The target was an enoyl-CoA hydratase/isomerase family protein from Bradyrhizobium.

Target sequence: MTTLSTRHESDAAAGLWTADHEGVVVATLDRPPANALNRALLLAMTALFRDRGRSDPAPIVITGAGGRFFCAGGDIKEADGAAADPVEARMRGFHNLLVAMERYPAPVIAAVNGDCVGGGVEYALFADVVLAAPHARFGFPEIRHGLLPADKGIQRLIRLIGTRPARDLLLNGELIGAEQAARWGLVDAIVEPGRLAAEALDRAREAGRRAPVLYAAFKRAVNDCDDAVDQRQAELTLAKAASWFNDPVARGLRQGWRQARASLQPSDAEASAPNPTPHSGR

Starting minibinder sequence: MRLSEREVAEIVDESFDDMGLLSEEDARRLVLAIAALPGNSEVFERLLERKLANAITAYLITKPYGSSGAEDEAWRATIRRVRRALAEARRRLR

The two are predicted to dock like this:
């Protein structure tokens, strides 16, 4: 039985699946292979937190489908294609999601089932509790891929783990394992994959037993929620967006990713050939 | 025999494990299923092209971060096996 696979039609096309488990909403990102955030998924997630927060704020567990990825961040293919939204709209969407999660007036638990990268880390940072599988890796490889995180995500990272570790993650673009993430305070507990969902539900239920008005008030204070700060962070994010996105070196990095993918896609003629092993960069 | 697109998608999806890997045994079963359902060859091709693109993406996302030799080979094997299944679906199309 896969309780995390129960579906609601209105969000299914975007790859967001929700199910009710004894008063806890389990939200599963299921957009193969990497649960990457495209526009539709980003909007569906934002709507989840906004709509539930206004009408029926239950504890939420957020997780990824499969065992490999929690979320690999923004969809690079969508970000740089001819049909792509303007970079400003994408970055505003990320900012809006983070604000919606930060202000959600009930518990939010991230059950990080696998690799948590870029925009995936950004939104996981706005959960109240982060649980991770032992094989999960965390980081911001944007500098290697010609991208840049939202300012709100960067500032939350710094608040949680300090400037030196945050600089390491952001400027080097390397991933760290779940144990290092826990040591820095990015992860609250490491939980075996077979127990991760149950532990997340238990924590969501326990936190949900608190008086809702008090939980919301404490959460807003801990998060230091401030409309003027949110506005400033949005303005900074948007003011920079076209500059970094259209930088020739950044564009070249995104093109390199696309070229590596293309070199591994076989043609029909290659489908009948002996097993080729084309390694981009080798 | 001919199945609905949803039923074909279930056959394809169930062939892969939670990590998105395709074992040799499940690849053989998938190839046999494709051969047994020539009326669904176009659907199999479309779904397997997506699976191939997904496997390549997963492989490339992790490669810069020092994947182990065993992990690297598991993904390369999966890509190879999906290519074999895709070739079978294409052979049924004219």
């Amino acid at each position: 039985m896969t309780t995390l696979s129960t579906r609601h039609e209105s969000d299914a096309a975007a790859g967001l699946w929700t199910a009710d488990h004894e008063g806890v909403v389990v939200a599963t990102l299921d957009r193969p292979p990497a649960n990457a955030l495209n526009r539709a998924l980003l909007l569906a997630m934002t709507a989840l937190f906004r709509d539930r927060g206004r009408s029926d704020p239950a504890p939420i567990v957020i997780t990824g489908a499969g065992g490999r990825f929690f979320c690999a961040g923004g969809d690079i293919k969508e970000a740089d294609g001819a049909a792509a939204d303007p970079v400003e709209a994408r970055m505003r969407g990320f900012h809006n999601l983070l604000v919606a999660m930060e202000r959600y007036p009930a518990p939010v638990i991230a059950a990080v089932n696998g690799d948590c990268v870029g925009g995936g880390v950004e939104y996981a940072l706005f959960a109240d509790v982060v649980l991770a599988a032992p094989h999960a890796r965390f980081g911001f490889p944007e500098i290697r891929h010609g991208l840049l995180p939202a300012d709100k995500g960067i500032q939350r990272l710094i608040r949680l783990i300090g400037t030196r570790p945050a600089r390491d993650l952001l400027l080097n673009g390397e991933l760290i394992g779940a144990e290092q993430a826990a040591r820095w305070g990015l992860v609250d507990a490491i939980v075996e994959p077979g127990r991760l969902a149950a532990e997340a539900l238990d924590r969501a239920r326990e936190a949900g037993r608190r008086a809702p008005v008090l939980y919301a008030a404490f959460k807003r204070a801990v998060n230091d929620c401030d409309d003027a700060v949110d506005q400033r962070q949005a303005e900074l994010t948007l003011a920079k967006a076209a500059s970094w996105f259209n930088d020739p070196v950044a564009r070249g990095l995104r093109q390199g990713w696309r070229q590596a993918r293309a070199s591994l896609q076989p043609s029909d003629a290659e489908a009948s050939a002996p097993n080729p092993t084309p390694h981009s960069g080798r | 025999m001919r199945l609905s697109e949803r039923e074909v998608a279930e056959i394809v999806d169930e062939s892969f494990d939670d990590m998105g890997l395709l074992s040799e045994e499940d690849a053989r079963r998938l190839v046999l299923a494709i051969a047994a359902l020539p009326g669904n060859s176009e659907v199999f091709e479309r779904l397997l092209e997506r699976k191939l693109a997904n496997a390549i993406t997963a492989y490339l996302i992790t490669k810069p971060y020092g994947s182990s030799g065993a992990e690297d080979e598991a993904w390369r094997a999966t890509i190879r096996r999906v290519r074999r299944a895709l070739a079978e679906a294409r052979r049924r199309l004219r």

All structures and binding outcomes described here were predicted by computation, and none was measured.

## Variant 1: position 54

Tyrosine in place of Asn54, in the binder's third helix, was inferior by the score to the starting design, which remained the incumbent. Asparagine had rested against target Pro32 and Pro33. The variant could not be placed reliably on the target, leaving the cause unclear.

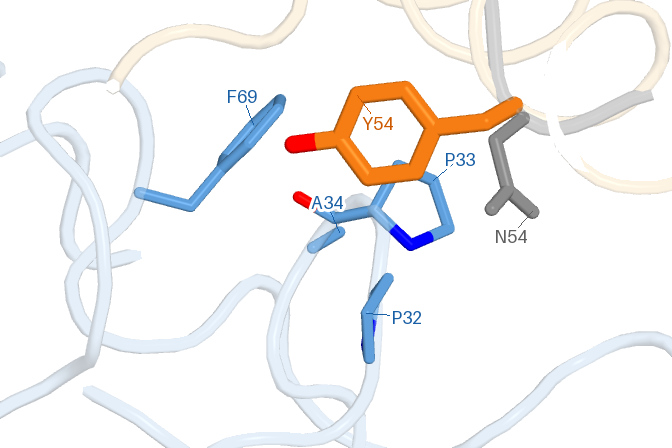
Tyrosine (orange) in place of Asn54 (gray), overlaid on the earlier pose, with target Pro32, Pro33, Ala34 and Phe69 (blue). The close-ups each come from a single predicted structure, whose polar contacts are dashed; the text follows the consensus of the predictions, so the two can differ.

## Variant 2: positions 54 and 76

Combining tyrosine in place of Asn54 with asparagine in place of Arg76 gave a far inferior score, again without a dependable binding arrangement. Binder Arg76, in the fourth helix, had made no consistent contact with the target, so the contacts did not explain the added penalty.

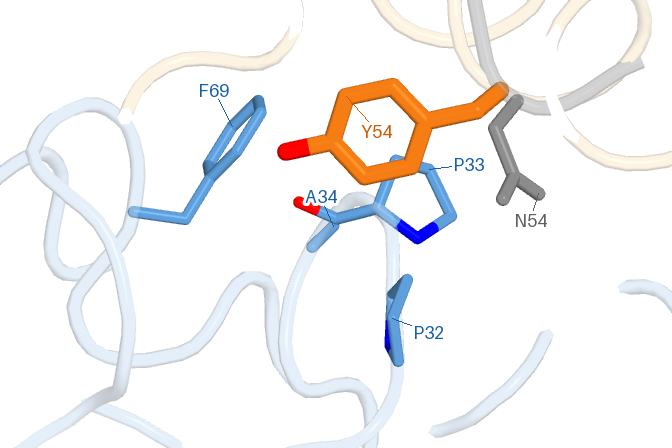
Tyrosine in place of Asn54, overlaid on the earlier pose beside target Pro32 and Pro33.

## Variant 3: positions 60 and 87

With glutamine in place of Leu60 and arginine in place of Ala87, the design was far inferior by the score, and its placement was uncertain. Leucine had packed from the third helix against target Trp257, Ala260, Arg261 and Leu264, whereas the alanine had no steady partner. A polar amide may suit that largely nonpolar patch poorly, but neither substitution was tested alone.

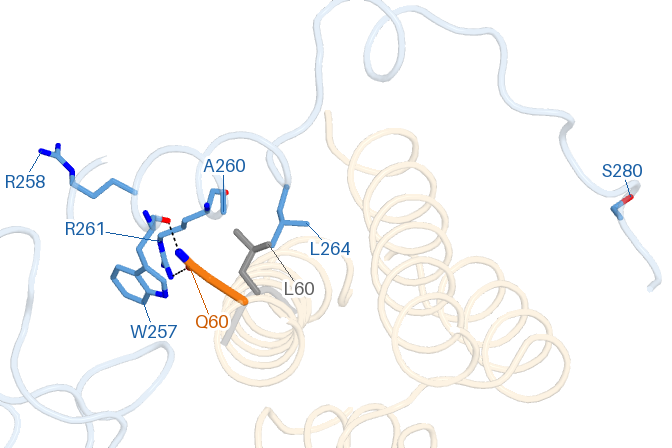
Glutamine in place of Leu60, with target Trp257, Ala260, Arg261 and Leu264.

## Variant 4: position 80

Threonine in place of Arg80 scored about level with the incumbent and was not kept. Neither side chain at this fourth-helix position engaged the target consistently, which fitted the indifference to losing a charge.

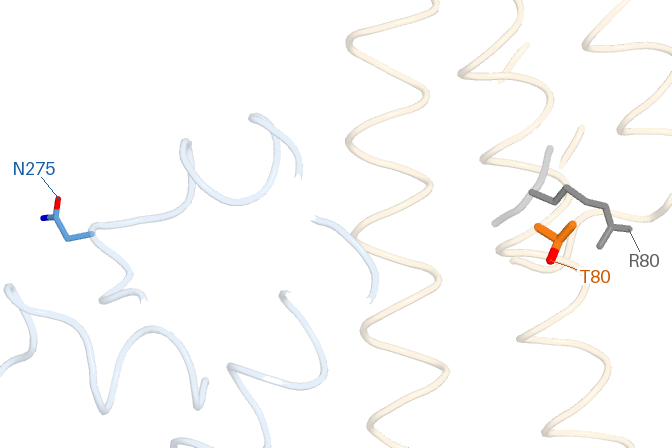
Threonine in place of Arg80, with target Asn275.

## Variant 5: positions 56 and 90

Phenylalanine in place of Ile56, together with valine in place of Arg90, proved far inferior by the score. Isoleucine, in the third helix, had lain against target Arg261, Leu264 and Gln265, while binder Arg90 had no lasting contact. The rigid ring may have been hard to accommodate, though the paired substitutions and the lack of a trustworthy pose left that unresolved.

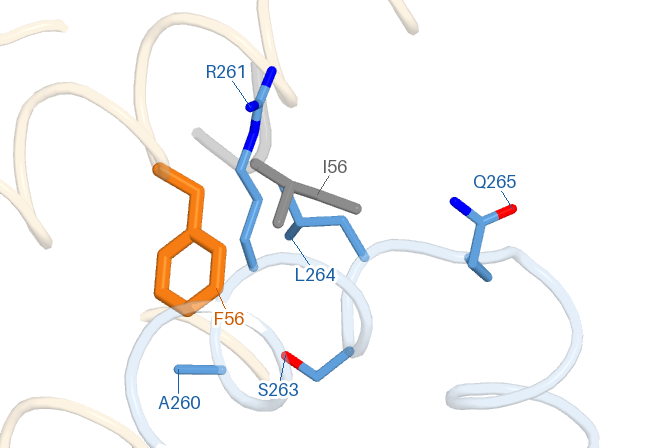
Phenylalanine in place of Ile56, with target Arg261, Leu264 and Gln265.

## Variant 6: position 57

Glutamate in place of Thr57 was far superior by the score, and this variant became the incumbent. Threonine had packed from the third helix against target Pro33. In a shifted pose, glutamate kept that contact, reached target Trp257 and formed a salt bridge with target Lys77. The charge pairing probably outweighed any repulsion from the target's nearby Asp75.

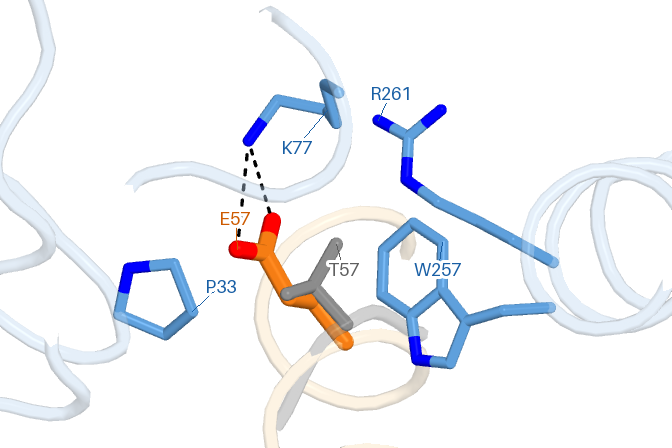
Glutamate in place of Thr57, with target Pro33, Lys77 and Trp257.

## Variant 7: position 57

By the score, phenylalanine in place of Glu57 was far inferior, so glutamate stayed. No reliable pose emerged. An uncharged ring could not replace the salt bridge to target Lys77, and its bulk may also have fitted badly beside target Pro33 and Trp257.

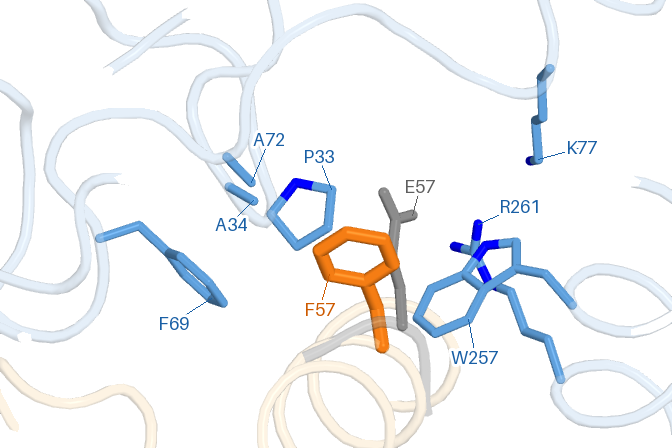
Phenylalanine in place of Glu57, with target Pro33, Phe69, Lys77 and Trp257.

## Variant 8: position 65

Leucine in place of Tyr65, in the third helix, gave an inferior score and was dropped. It retained packing with target Pro141 and Leu175 but no longer reached Arg144 or His145, suggesting that the larger ring covered this surface better. Elsewhere, binder Ile56 lost contact with target Arg261, and binder Thr62 lost its hydrogen bond to target Arg68.

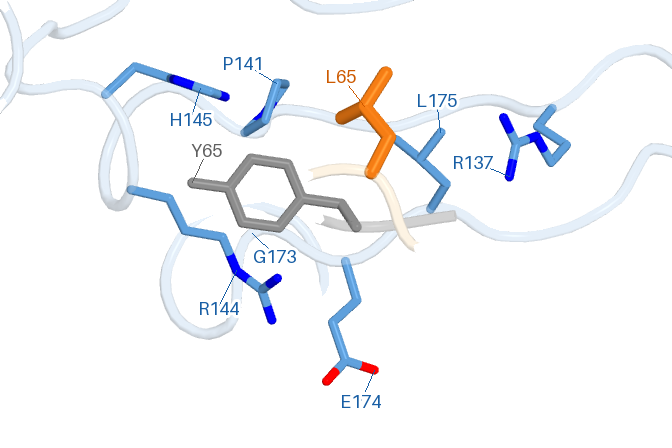
Leucine in place of Tyr65, with target Pro141, Arg144, His145 and Leu175.

## Variant 9: position 88

The score was essentially unchanged with glutamine in place of Glu88, and the incumbent stood. This fourth-helix residue had no regular partner on the target as either an acid or an amide.

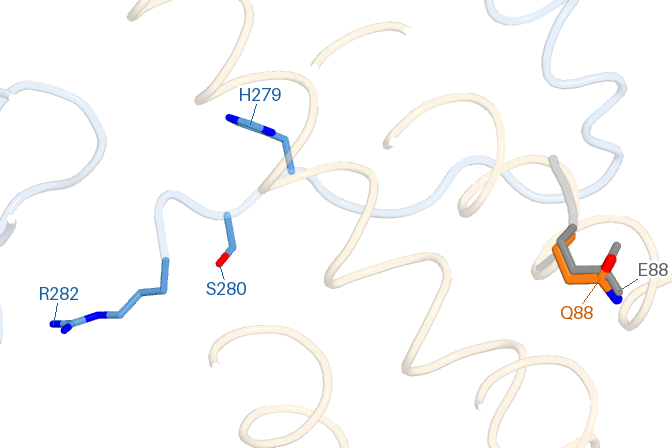
Glutamine in place of Glu88, with target His279, Ser280 and Arg282.

## Variant 10: position 75

Aspartate in place of Trp75, in the fourth helix, gave a superior score and was carried forward. Tryptophan had leaned against target Arg68, whereas aspartate formed a salt bridge with it, apparently a better match for the positive side chain. Binder Glu71 gave up its own bridge to that arginine, and binder Leu60 regained packing against target Trp257.

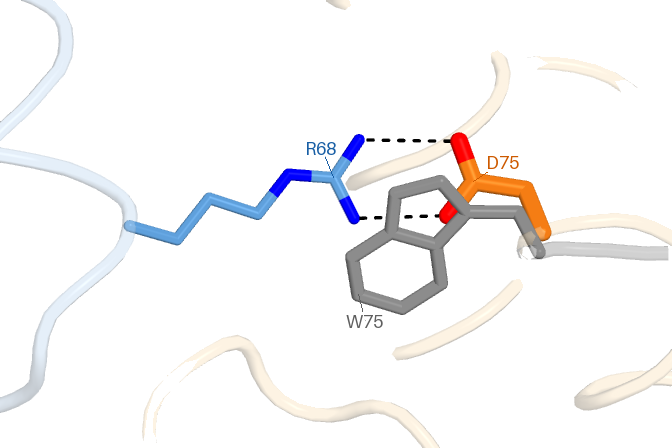
Aspartate in place of Trp75, with target Arg68.

## Variant 11: positions 54 and 64

With tyrosine in place of Asn54 and serine in place of Pro64, the design was superior by the score, and both substitutions entered the incumbent. Tyrosine touched target Pro32 and Pro33, as asparagine had. Further along the third helix, proline's backbone hydrogen bond to target Arg144 gave way to serine's packing and hydrogen bond with target His145. The pose moved, and binder Tyr65 gained packing against target Asp115 and Val117, plus a hydrogen bond to Asp115.

Serine's hydroxyl and freer backbone may have allowed this adjustment. However, serine was never tested alone, and tyrosine's earlier setbacks came in a different background, so neither could take the credit.

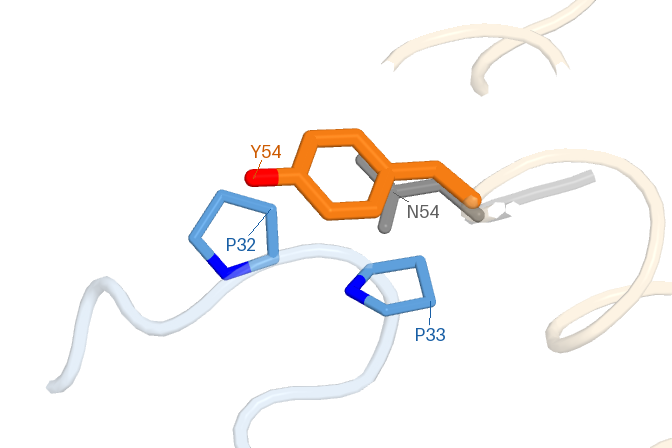
Tyrosine in place of Asn54, with target Pro32 and Pro33.

## Variant 12: position 83

Lysine in place of Arg83 roughly tied with the incumbent and was not adopted. Arginine had hydrogen-bonded from the fourth helix to the backbone of target Leu264, a residue that lysine only grazed. Either that bond mattered little, or a new backbone hydrogen bond between binder Ser64 and target His145 compensated.

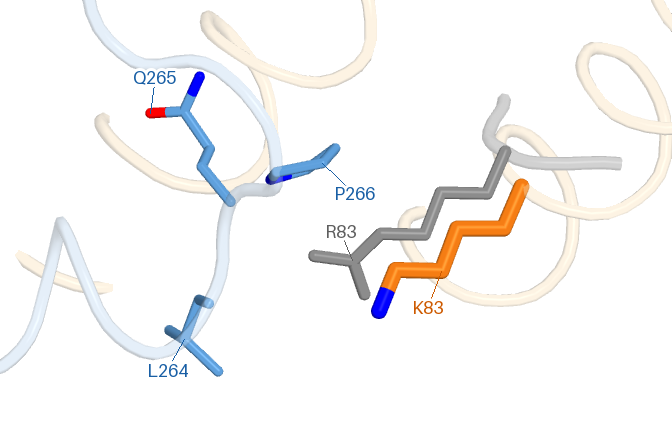
Lysine in place of Arg83, with target Leu264, Gln265 and Pro266.

## Variant 13: positions 56 and 60

Asparagine in place of Ile56 and valine in place of Leu60 together left the score about the same, and neither was retained. As the pose shifted, position 56 kept target Leu264 but lost Gln265, while position 60 kept target Arg261 and Leu264 but lost Trp257 and Ala260. Valine preserved nonpolar character, but the contacts did not explain why reduced packing cost so little.

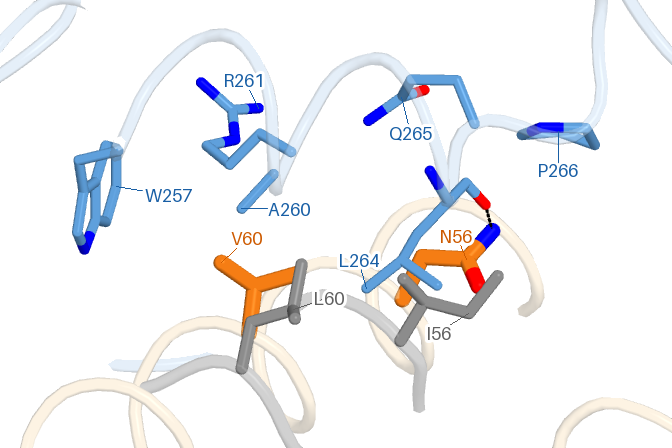
Valine in place of Leu60 and asparagine in place of Ile56, with target Trp257, Arg261, Leu264 and Gln265.

## Variant 14: position 57

Alanine in place of Glu57 was inferior by the score and was set aside. It still touched target Pro33 but could not pair with Lys77, the likeliest reason for the decline. In the altered pose, binder Leu60 lost target Ala260, binder Met19 picked up target His135, and binder Ser64 exchanged its hydrogen bond to target His145 for a backbone one.

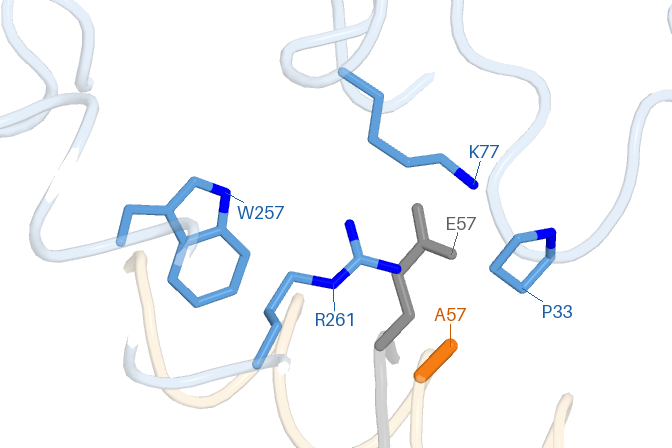
Alanine in place of Glu57, with target Pro33 and Lys77.

## Variant 15: position 53

Threonine in place of Ala53 made no appreciable difference to the score, so alanine remained. This third-helix position had lacked a steady contact, and threonine merely brushed target Arg261 and Gln265. A backbone hydrogen bond also appeared between binder Ser64 and target His145, without evident benefit.

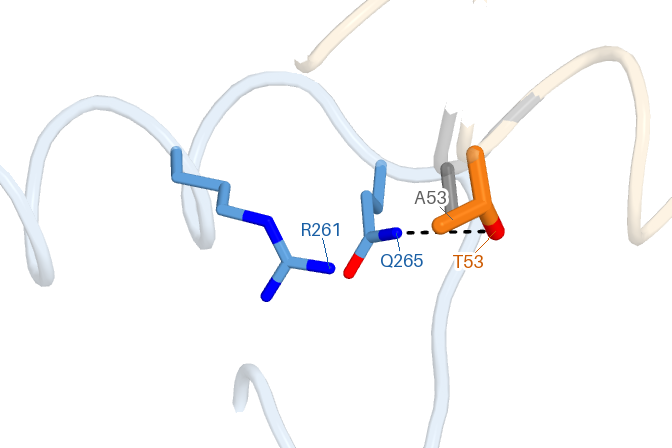
Threonine in place of Ala53, with target Arg261 and Gln265.

## Variant 16: position 60

Tryptophan in place of Leu60 scored on a par with the incumbent and did not replace it. The ring kept leucine's packing partners and added a hydrogen bond to the backbone of target Trp257. The binder shifted, bringing its Ile56 against target Pro266 and trading its Ser64 hydrogen bond to target His145 for a backbone one. The patch seemed to accept extra bulk without rewarding it.

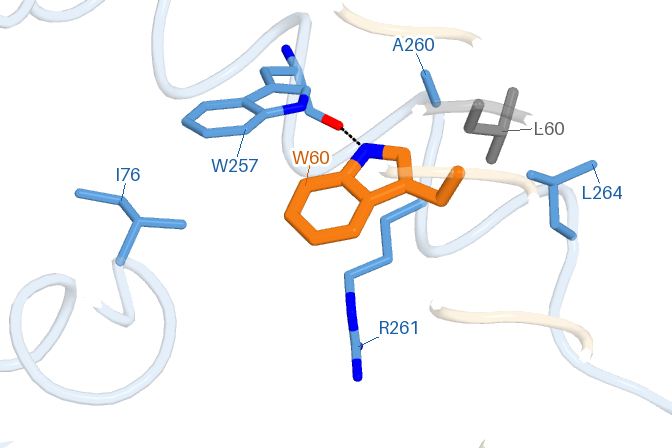
Tryptophan in place of Leu60, with target Trp257, Ala260, Arg261 and Leu264.

## The best design and what the predictions favored

Variant 11 was the best overall, far superior to the start by the score and with a confidently predicted interface. It carried tyrosine in place of Asn54, glutamate in place of Thr57, serine in place of Pro64 and aspartate in place of Trp75.

Final sequence: MRLSEREVAEIVDESFDDMGLLSEEDARRLVLAIAALPGNSEVFERLLERKLAYAIEAYLITKSYGSSGAEDEADRATIRRVRRALAEARRRLR

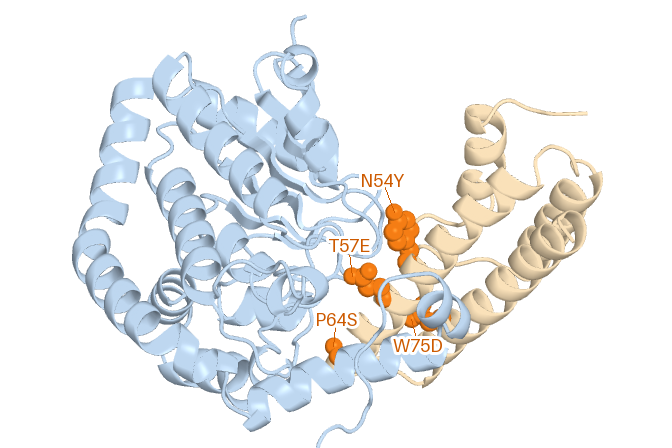
The final complex, with the target in pale blue, the binder in pale orange and side chains that differ from the start as orange spheres.

The predictions most clearly favored acidic side chains facing the target's positive charges: glutamate at binder position 57 for Lys77, and aspartate at 75 for Arg68. They preferred tyrosine to leucine at 65, against target Pro141 and Leu175. With both acids present, they also favored tyrosine at 54 and serine at 64 as a pair, facing target Pro32 and Pro33, and His145, respectively.

The binder's third helix carried most of the interface. Its position 60 accepted hydrophobic side chains of varied size against target Arg261 and Leu264, while its Ala58 and Ile61 covered target Phe69. Those last positions went untested, as did the binder's loop residues Asp18 and Met19 beside target Gly67. Substitutions at binder positions 53, 80, 83 and 88 made little difference.

The predictions argued against alanine and especially phenylalanine at 57, and against tyrosine at 54 alone in the starting design. Glutamine at 60, phenylalanine at 56 and asparagine at 76 also warranted caution, although each was disfavored only alongside another substitution.